# Mutating a nanobody against an ABC-type dipeptide transporter

The target is a bacterial ABC-type dipeptide transporter: MALLEVKNLTVFYPSSPSPALEGVSFQLKRGEILCIVGESGSGKSTLLRAIAGLLHPDCRIEGEITFKGEKIPPQRGLEKFMGKEVGFIFQEPSAYLDPLFKVGGQIEETCKIHFPDSNCGEKTLNSLRYCGFPNPEEVYEKYPHELSGGQKQRVNIADAVVNNPSLLLADEPTSSLDVSTQKSVLELFLKLKRDGKAVLMVTHDFGVVWEIADRVLVIKDGKKVEEGSVFEIYENPRHPYTRKLVEIFKKLSLF

The starting nanobody, numbered sequentially along its chain: QVQLVESGGGLVQAGGSLRLSCAASGFTSGPVIMHWYRQAPGKEREWVAAIMGLANSTHYADSVKGRFTISRDNAKNTVYLQMNSLKPEDTAVYYCNVERILPGGETENYWGQGTQVTVSA

The two are predicted to dock like this:
């Protein structure tokens, strides 16, 4: 049974006569990573943000979203689940950590907003440890500027998972990281998958897709053009656009 | 040099099990997919299973789904094929294959010598 089901999702930005997304459908199960791929401007970030409920209220959103068996008005997306059953991992780690405050307090605030009666200090330290910080008490006391880009992204993931969500929405989570740092963040997503979490990830990088995806959804010009397992997409891409993306990956990722 | 050495083949009764191993060495860098193929006498080589990526995602031909399991041990650079509920139709030479993407986007395929699996009725 799917954890997330999206049917015929269509999105119009204000003042635009043509849709940014048109008729996009897919499902996602627990313990599964689905990667959404496409070139810049394809609509992949619009798709993720529509699901998360992060688009401007003046956008017109049509279609059906079902989460944990509950039908959700598409205009709101999963906004009522954010910070609880759904975690969001943003592309720019520095844009979402307040530079004036220590990172531990920021994660603890996410916990307290939703579960004020729980031991949020302990949950915060456990989340940091889960995300690969061997000395979470030390990291708790650091400001964002005292962390590397990779460490900042692991802190953002710790924030996204502190309340034990079942679904993670990730928007280009490794695009700002060097190759060596990228691998450690990808391993963390695989750890989340092994723990039964569902991950919906937007990326333009077929190297990321090749390494961690179970399934791939290819988007061009706001429309789904192909969907399949990572093996099928890599070994036997059917759509010409998909073949182009796979060929580009083979040439660029080996350099 | 890339080297692939298969082992674990043999004669087994129908309904039995075998575990094939393929020790791989000599890779420099780049993404690889590790495959098992098989070839029965007088037939074309047939794809059986693959394992790929950091996730160790696994993929199977329909004829072996639910009976065969591919796995690998990264510490030993070894790929395995656990074959259960064997049928006479599974009789073949089983080959380990590494599909490697080279710098510049070309692919190379490296093959082992094969190991014979014979399933008697």
């Amino acid at each position: 049974m799917a954890l997330l089901e999206v049917k015929n999702l269509t999105v119009f930005y204000p003042s635009s006569p043509s849709p940014a997304l048109e008729g996009v459908s897919f499902q996602l199960k627990r313990g599964e990573i689905l990667c959404i791929v496409g070139e810049s401007g394809s609509g992949k970030s619009t798709l993720l943000r529509a699901i998360a409920g992060l688009l401007h209220p003046d956008c017109r959103i049509e279609g059906e979203i079902t989460f944990k068996g509950e039908k959700i008005p598409p205009q709101r997306g999963l906004e009522k689940f954010m910070g609880k059953e759904v975690g969001f991992i943003f592309q720019e780690p520095s844009a979402y950590l307040d530079p004036l405050f220590k990172v531990g307090g920021q994660i603890e605030e996410t916990c307290k907003i939703h579960f004020p009666d729980s031991n949020c200090g302990e949950k915060t330290l456990n989340s940091l440890r889960y995300c690969g910080f061997p000395n979470p008490e030390e990291v708790y006391e650091k400001y964002p500027h005292e962390l590397s880009g990779g460490q900042k992204q692991r802190v953002n993931i710790a924030d996204a998972v502190v309340n034990n969500p079942s679904l993670l929405l990730a928007d280009e989570p490794t695009s700002s990281l060097d190759v060596s740092t990228q691998k450690s963040v990808l391993e963390l997503f695989l750890k989340l998958k092994r723990d039964g979490k569902a991950v919906l990830m937007v990326t333009h990088d077929f190297g990321v897709v090749w390494e961690i995806a179970d399934r791939v959804l290819v988007i061009k010009d706001g429309k789904k053009v192909e969907e399949g397992s990572v093996f099928e997409i890599y070994e036997n891409p059917r759509h010409p656009y998909t073949r182009k993306l796979v060929e580009i990956f083979k040439k660029l990722s080996l350099f | 040099q890339v080297q692939l050495v298969e082992s674990g083949g043999g004669l087994v009764q129908a309904g039995g099990s075998l575990r094939l191993s393929c020790a791989a060495s000599g890779f420099t860098s780049g993404p690889v997919i590790m495959h098992w193929y098989r070839q029965a006498p007088g037939k074309e080589r047939e794809w059986v299973a693959a394992i790929m990526g950091l996730a160790n995602s696994t993929h199977y031909a329909d004829s072996v789904k639910g009976r065969f399991t591919i796995s690998r041990d990264n510490a030993k650079n070894t790929v395995y094929l656990q074959m259960n509920s064997l049928k006479p139709e599974d009789t073949a030479v089983y080959y380990c294959n590494v599909e490697r993407i080279l710098p510049g986007g070309e692919t190379e395929n490296y093959w082992g010598q094969g190991t014979q699996v014979t399933v008697s009725a």

All structures and outcomes here come from comparing computer predictions, and none has been measured.

## I33->V + G53->N + G105->H

The nanobody's I33, in CDR1, rests against target Y234 and E235. G53 in CDR2 grazes target W210 and E211, and G105 in CDR3 brushes target K250 and K251.

The calculation strongly disfavors this variant, so the starting design remains the current lead. The model cannot place the variant reliably, and no single mutation can be blamed.

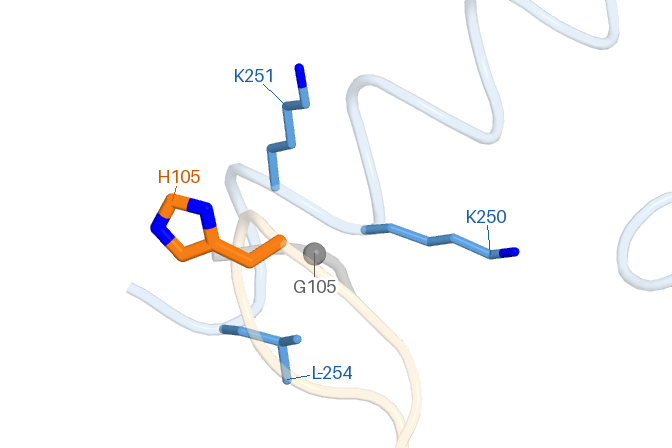
G105->H beside target K250, K251 and L254, with the variant laid onto the earlier pose, the old side chain gray, the new one orange and target residues blue. Each close-up shows one of several predicted models, with close polar atoms joined by dashes; a bond that most other predictions lack is treated as absent in the text.

## N56->G

N56 in CDR2 has no lasting contact with the target.

With glycine there, the nanobody is a poorer predicted binder, and the mutation is dropped. Its placement becomes uncertain, perhaps because glycine loosens a loop whose neighboring residues do meet the target.

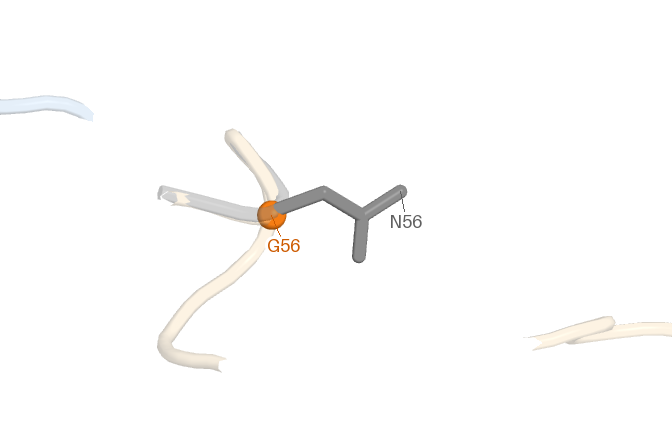
N56->G, with no target residue near enough to draw.

## G105->N

This mutation gives a side chain to the CDR3 glycine that skims target K250 and K251.

The variant outperforms the starting design in silico and becomes the current lead. N105 makes no steady contact itself, but binder P103 now leans on both target lysines, and binder P31 gains target F249. The benefit may be indirect, with asparagine restricting CDR3 to a shape that seats the proline.

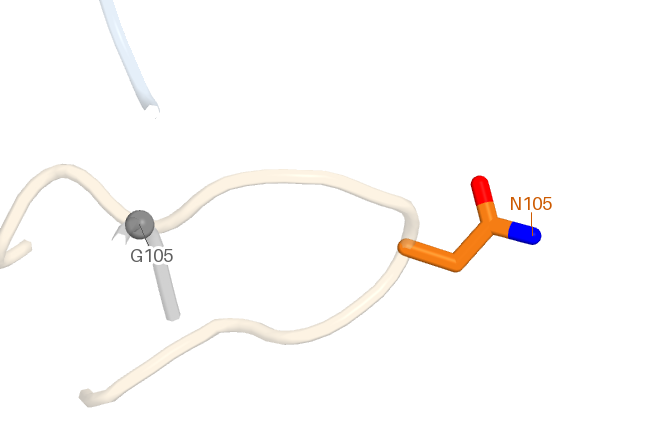
G105->N, with the old binder laid onto the new pose and no target residue close enough to show.

## V32->P

V32 in CDR1 makes only glancing contact with target W210.

By the model, the proline variant is far less likely to bind, and it is set aside. No dependable pose emerges. Proline constrains the backbone and removes an amide hydrogen, which could distort the loop between two contacting residues, binder P31 and I33.

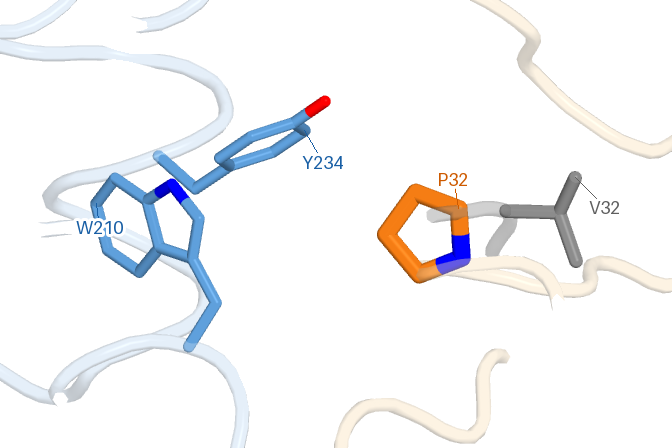
V32->P near target W210 and Y234.

## P31->V + L54->Y + P103->W

P31 in CDR1 lies against target W210, F249 and S253, and P103 in CDR3 against target K250, K251 and L254. L54 in CDR2 contacts target K183, E187, L190 and E211, with its backbone hydrogen-bonded to E211.

This combination underperforms badly in silico and is discarded. The model settles on no clear arrangement. Losing two rigid prolines or crowding the interface with aromatic rings could be responsible.

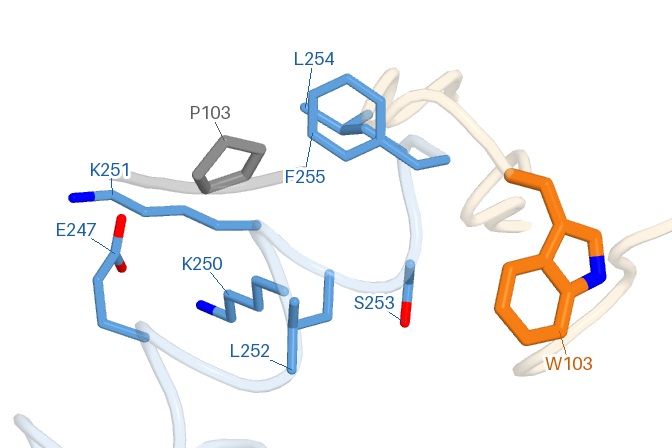
P103->W laid onto the earlier pose, near target residues including E247, K250, K251 and L254.

## M52->T + A55->Y + E99->K

In CDR2, M52 touches the target's hydrophobic W210, V230 and F231, while A55 meets target L190 and I212 and shares a backbone hydrogen bond with E211. E99 in CDR3 sits near the like-charged target E235.

The result is a poorer predicted binder, and the current lead stands. The nanobody moves to another site, where Y55 contacts target residues including M82, T110 and A160 and hydrogen-bonds to the backbone of F88. Binder T52 and K99 only graze target D98 and L100, respectively. The charge reversal thus yields no pairing with E235, possibly because the altered CDR2 no longer fits the original site.

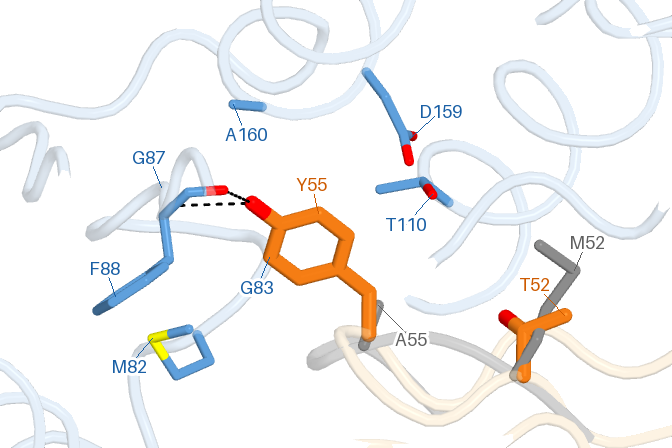
A55->Y and M52->T with target residues including M82, F88 and T110, the old binder laid onto the new pose.

## P31->L + R100->I + T107->S

P31 is the CDR1 proline nestled against target W210, F249 and S253. Neither R100 nor T107, both in CDR3, engages the target consistently.

The variant is heavily disfavored by the calculation and goes no further. None of the new residues holds a contact, and the pose shifts. Binder V32 and M52 reach target Y234, but binder H35, I101 and P103 lose target F231, W210 and K250, respectively. Removing the proline ring from its aromatic neighbors is a plausible cause, though the CDR3 mutations may contribute.

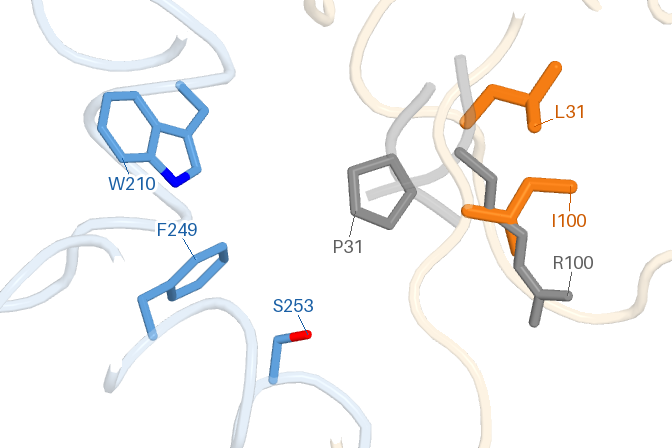
P31->L and R100->I with target W210, F249 and S253.

## S57->N

S57 in CDR2 lightly touches target A213 and V230.

The model rates the variant about level with the current lead, which stays. N57 hydrogen-bonds to target D214 and the backbone of A213, and rests on V230. These bonds may only repay the cost of taking polar groups out of water.

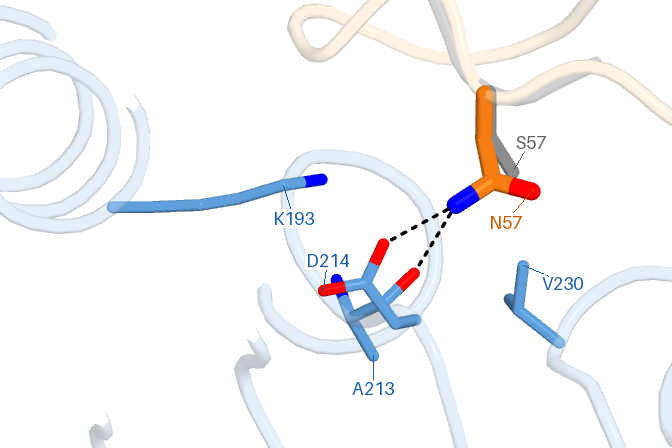
S57->N among target K193, A213, D214 and V230.

## I33->Y + L54->I + P103->Y

In the current lead, I33 in CDR1 contacts target W210, F231 and E235. L54 in CDR2 lies along target K183, E187, L190 and E211, and P103 in CDR3 meets target K250, K251 and L254.

This is a much poorer predicted binder, with no trustworthy pose, and it is not kept. The tyrosines may be too bulky, or isoleucine's branching near the backbone may disturb CDR2.

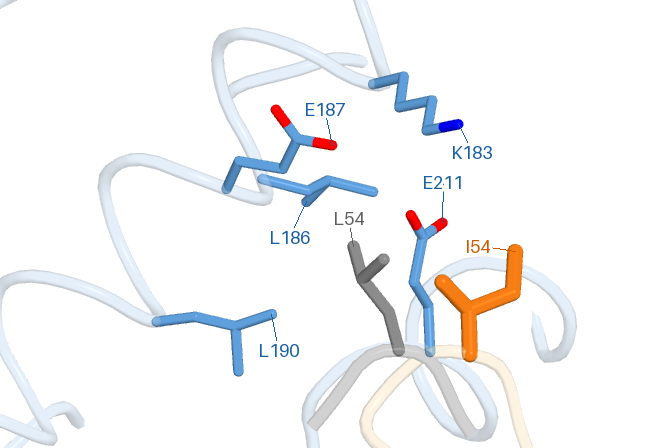
L54->I beside target K183, L186, E187, L190 and E211.

## L54->R + S57->F + E99->D

In CDR2, L54 bonds to target E211 through its backbone, and S57 just reaches target A213 and V230. E99 in CDR3 faces target E235.

The calculation puts this variant far behind the current lead, and it is rejected. With its position unresolved, contacts offer no explanation. Arginine and phenylalanine might overcrowd CDR2, while aspartate keeps the negative charge at position 99.

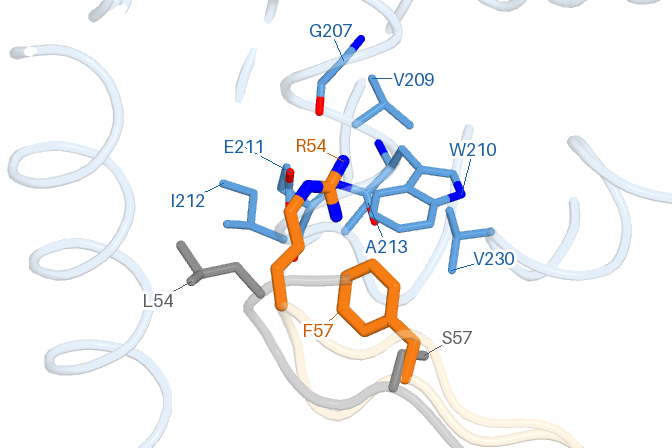
L54->R and S57->F laid onto the earlier pose, near target residues including W210, E211, A213 and V230.

## L54->S

A small polar residue replaces the CDR2 leucine that covers target K183, E187, L190 and E211.

The nanobody becomes far less likely to bind, by the model, so the current lead keeps its leucine. No reliable complex is predicted. Serine presumably gives up the leucine's contact surface without compensation from this version of the loop.

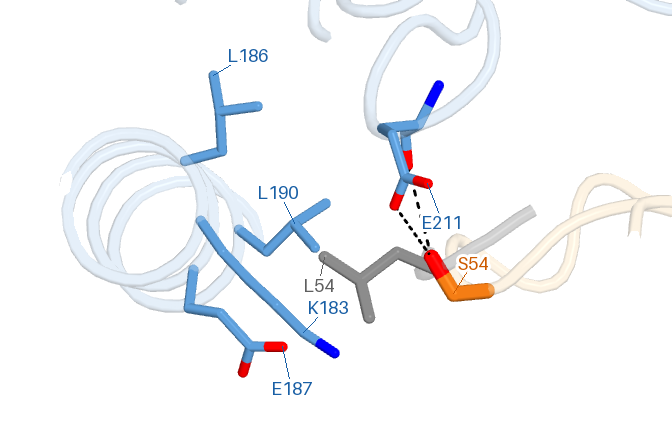
L54->S facing target K183, L186, E187, L190 and E211.

## M52->L + L54->S + S57->N

All three positions lie in CDR2. M52 sits against target W210, V230 and F231, L54 spans target K183, E187, L190 and E211, and S57 skims target A213 and V230.

Together the mutations are strongly favored by the calculation, and they join N105 in the current lead. L52 keeps target W210, and S54 hydrogen-bonds to target E211 through both backbone and side chain. N57 bonds to the backbones of target W210 and A213. Binder A55 adds a backbone bond to target E211, and binder T58 one to target K193. Meanwhile, binder H35 and W47 let go of target F231, and binder I33 leaves target E235.

Alone, L54->S is very damaging and S57->N neutral, while M52->L is untested, so none can take sole credit. The loop probably reseats, letting hydrogen bonds replace the lost hydrophobic contact.

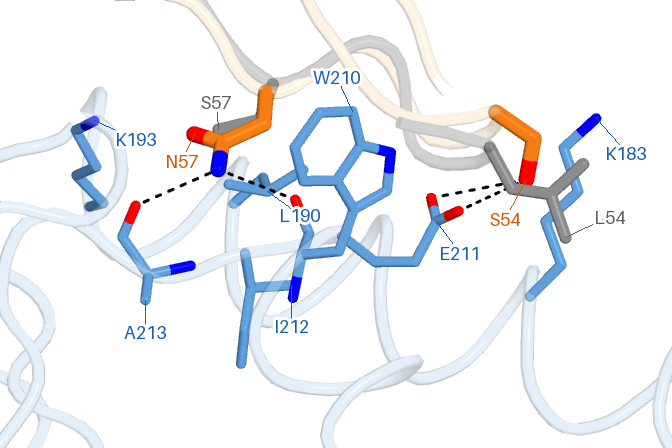
L54->S and S57->N with target residues including K193, W210, E211 and A213, the old binder laid onto the new pose.

## I33->F + I101->F + T107->Q

I33 in CDR1 now touches target W210 and F231. In CDR3, I101 contacts target W210, Y234 and K250, while T107 has no regular partner.

In silico, the variant underperforms by a wide margin and is abandoned. F33 adds target Y234 and E235, F101 adds E235, and Q107 grazes it too. However, the hydrogen bonds from binder L102 to target K250 and from binder N105 to target N236 disappear. The larger rings may push CDR3 out of position.

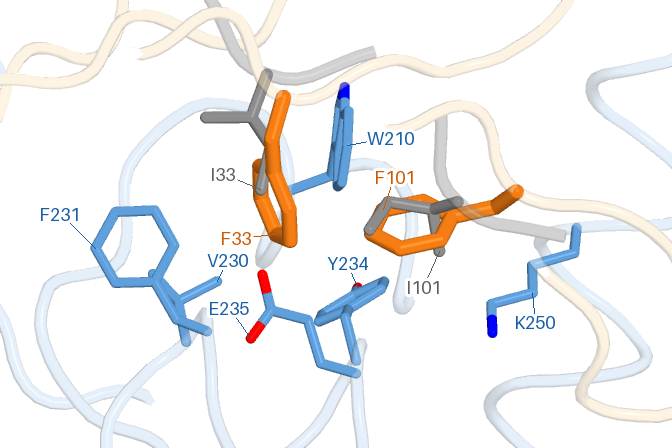
I101->F and I33->F with target W210, V230, F231, Y234, E235 and K250.

## N56->D

In the current lead, N56 in CDR2 makes faint contact with target L190.

Aspartate leaves the nanobody less likely to bind, by the model, so asparagine stays. D56 still only brushes L190. Binder L52 gains target F231, but binder I101 loses target Y234 and binder N105 loses its bond to target N236. The local contacts do not explain this. Since glycine also fares worse here, asparagine may help shape the loop.

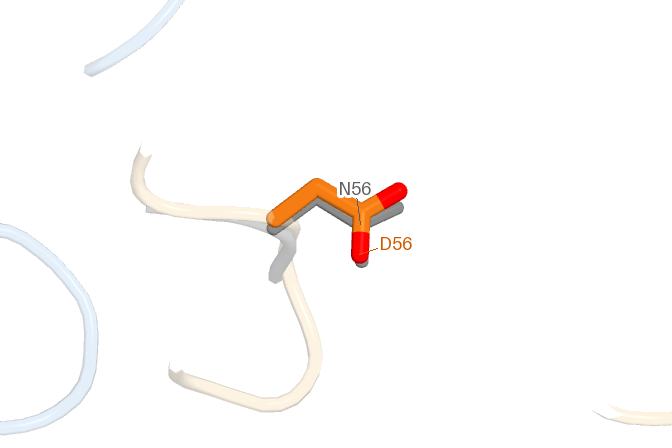
N56->D, with no target residue within drawing range.

## The final design

The best design carries M52->L + L54->S + S57->N + G105->N and is a far better predicted binder than the starting nanobody.

Its sequence is: QVQLVESGGGLVQAGGSLRLSCAASGFTSGPVIMHWYRQAPGKEREWVAAILGSANNTHYADSVKGRFTISRDNAKNTVYLQMNSLKPEDTAVYYCNVERILPGNETENYWGQGTQVTVSA

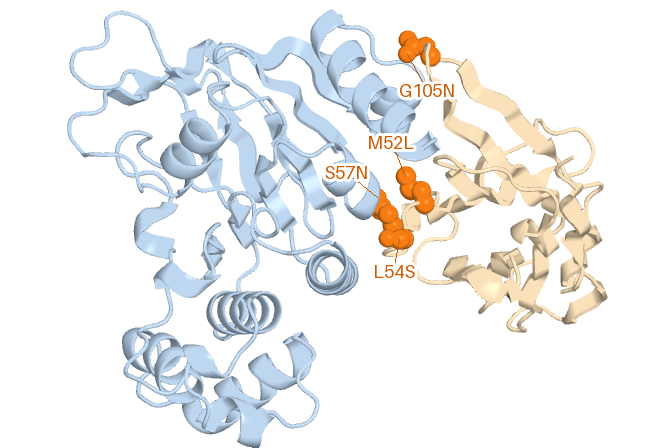
The final complex, with the target pale blue, the binder pale orange and the side chains that differ from the start as orange spheres.

## What this target wants

The predictions favor compact hydrophobic side chains around target W210 and its aromatic neighbors F231, Y234 and F249. Binder P31, I33, L52 and I101 fill that role, while P103 rests on target K250, K251 and L254.

Beside this patch, they favor small polar residues. Binder S54 and N57, introduced together with L52, hydrogen-bond to the target stretch from W210 to A213. In the final complex, binder N105 bonds to target N236 and the backbone of P237.

The calculations argue against proline at binder position 32, glycine or aspartate at 56, and serine at 54 on its own. Variants that replace P31 or put aromatic rings at 33, 101 or 103 also fare much worse, though always alongside other mutations. Extra contacts alone do not ensure a better predicted binder, and a mutation that fails singly can still belong in a favored combination.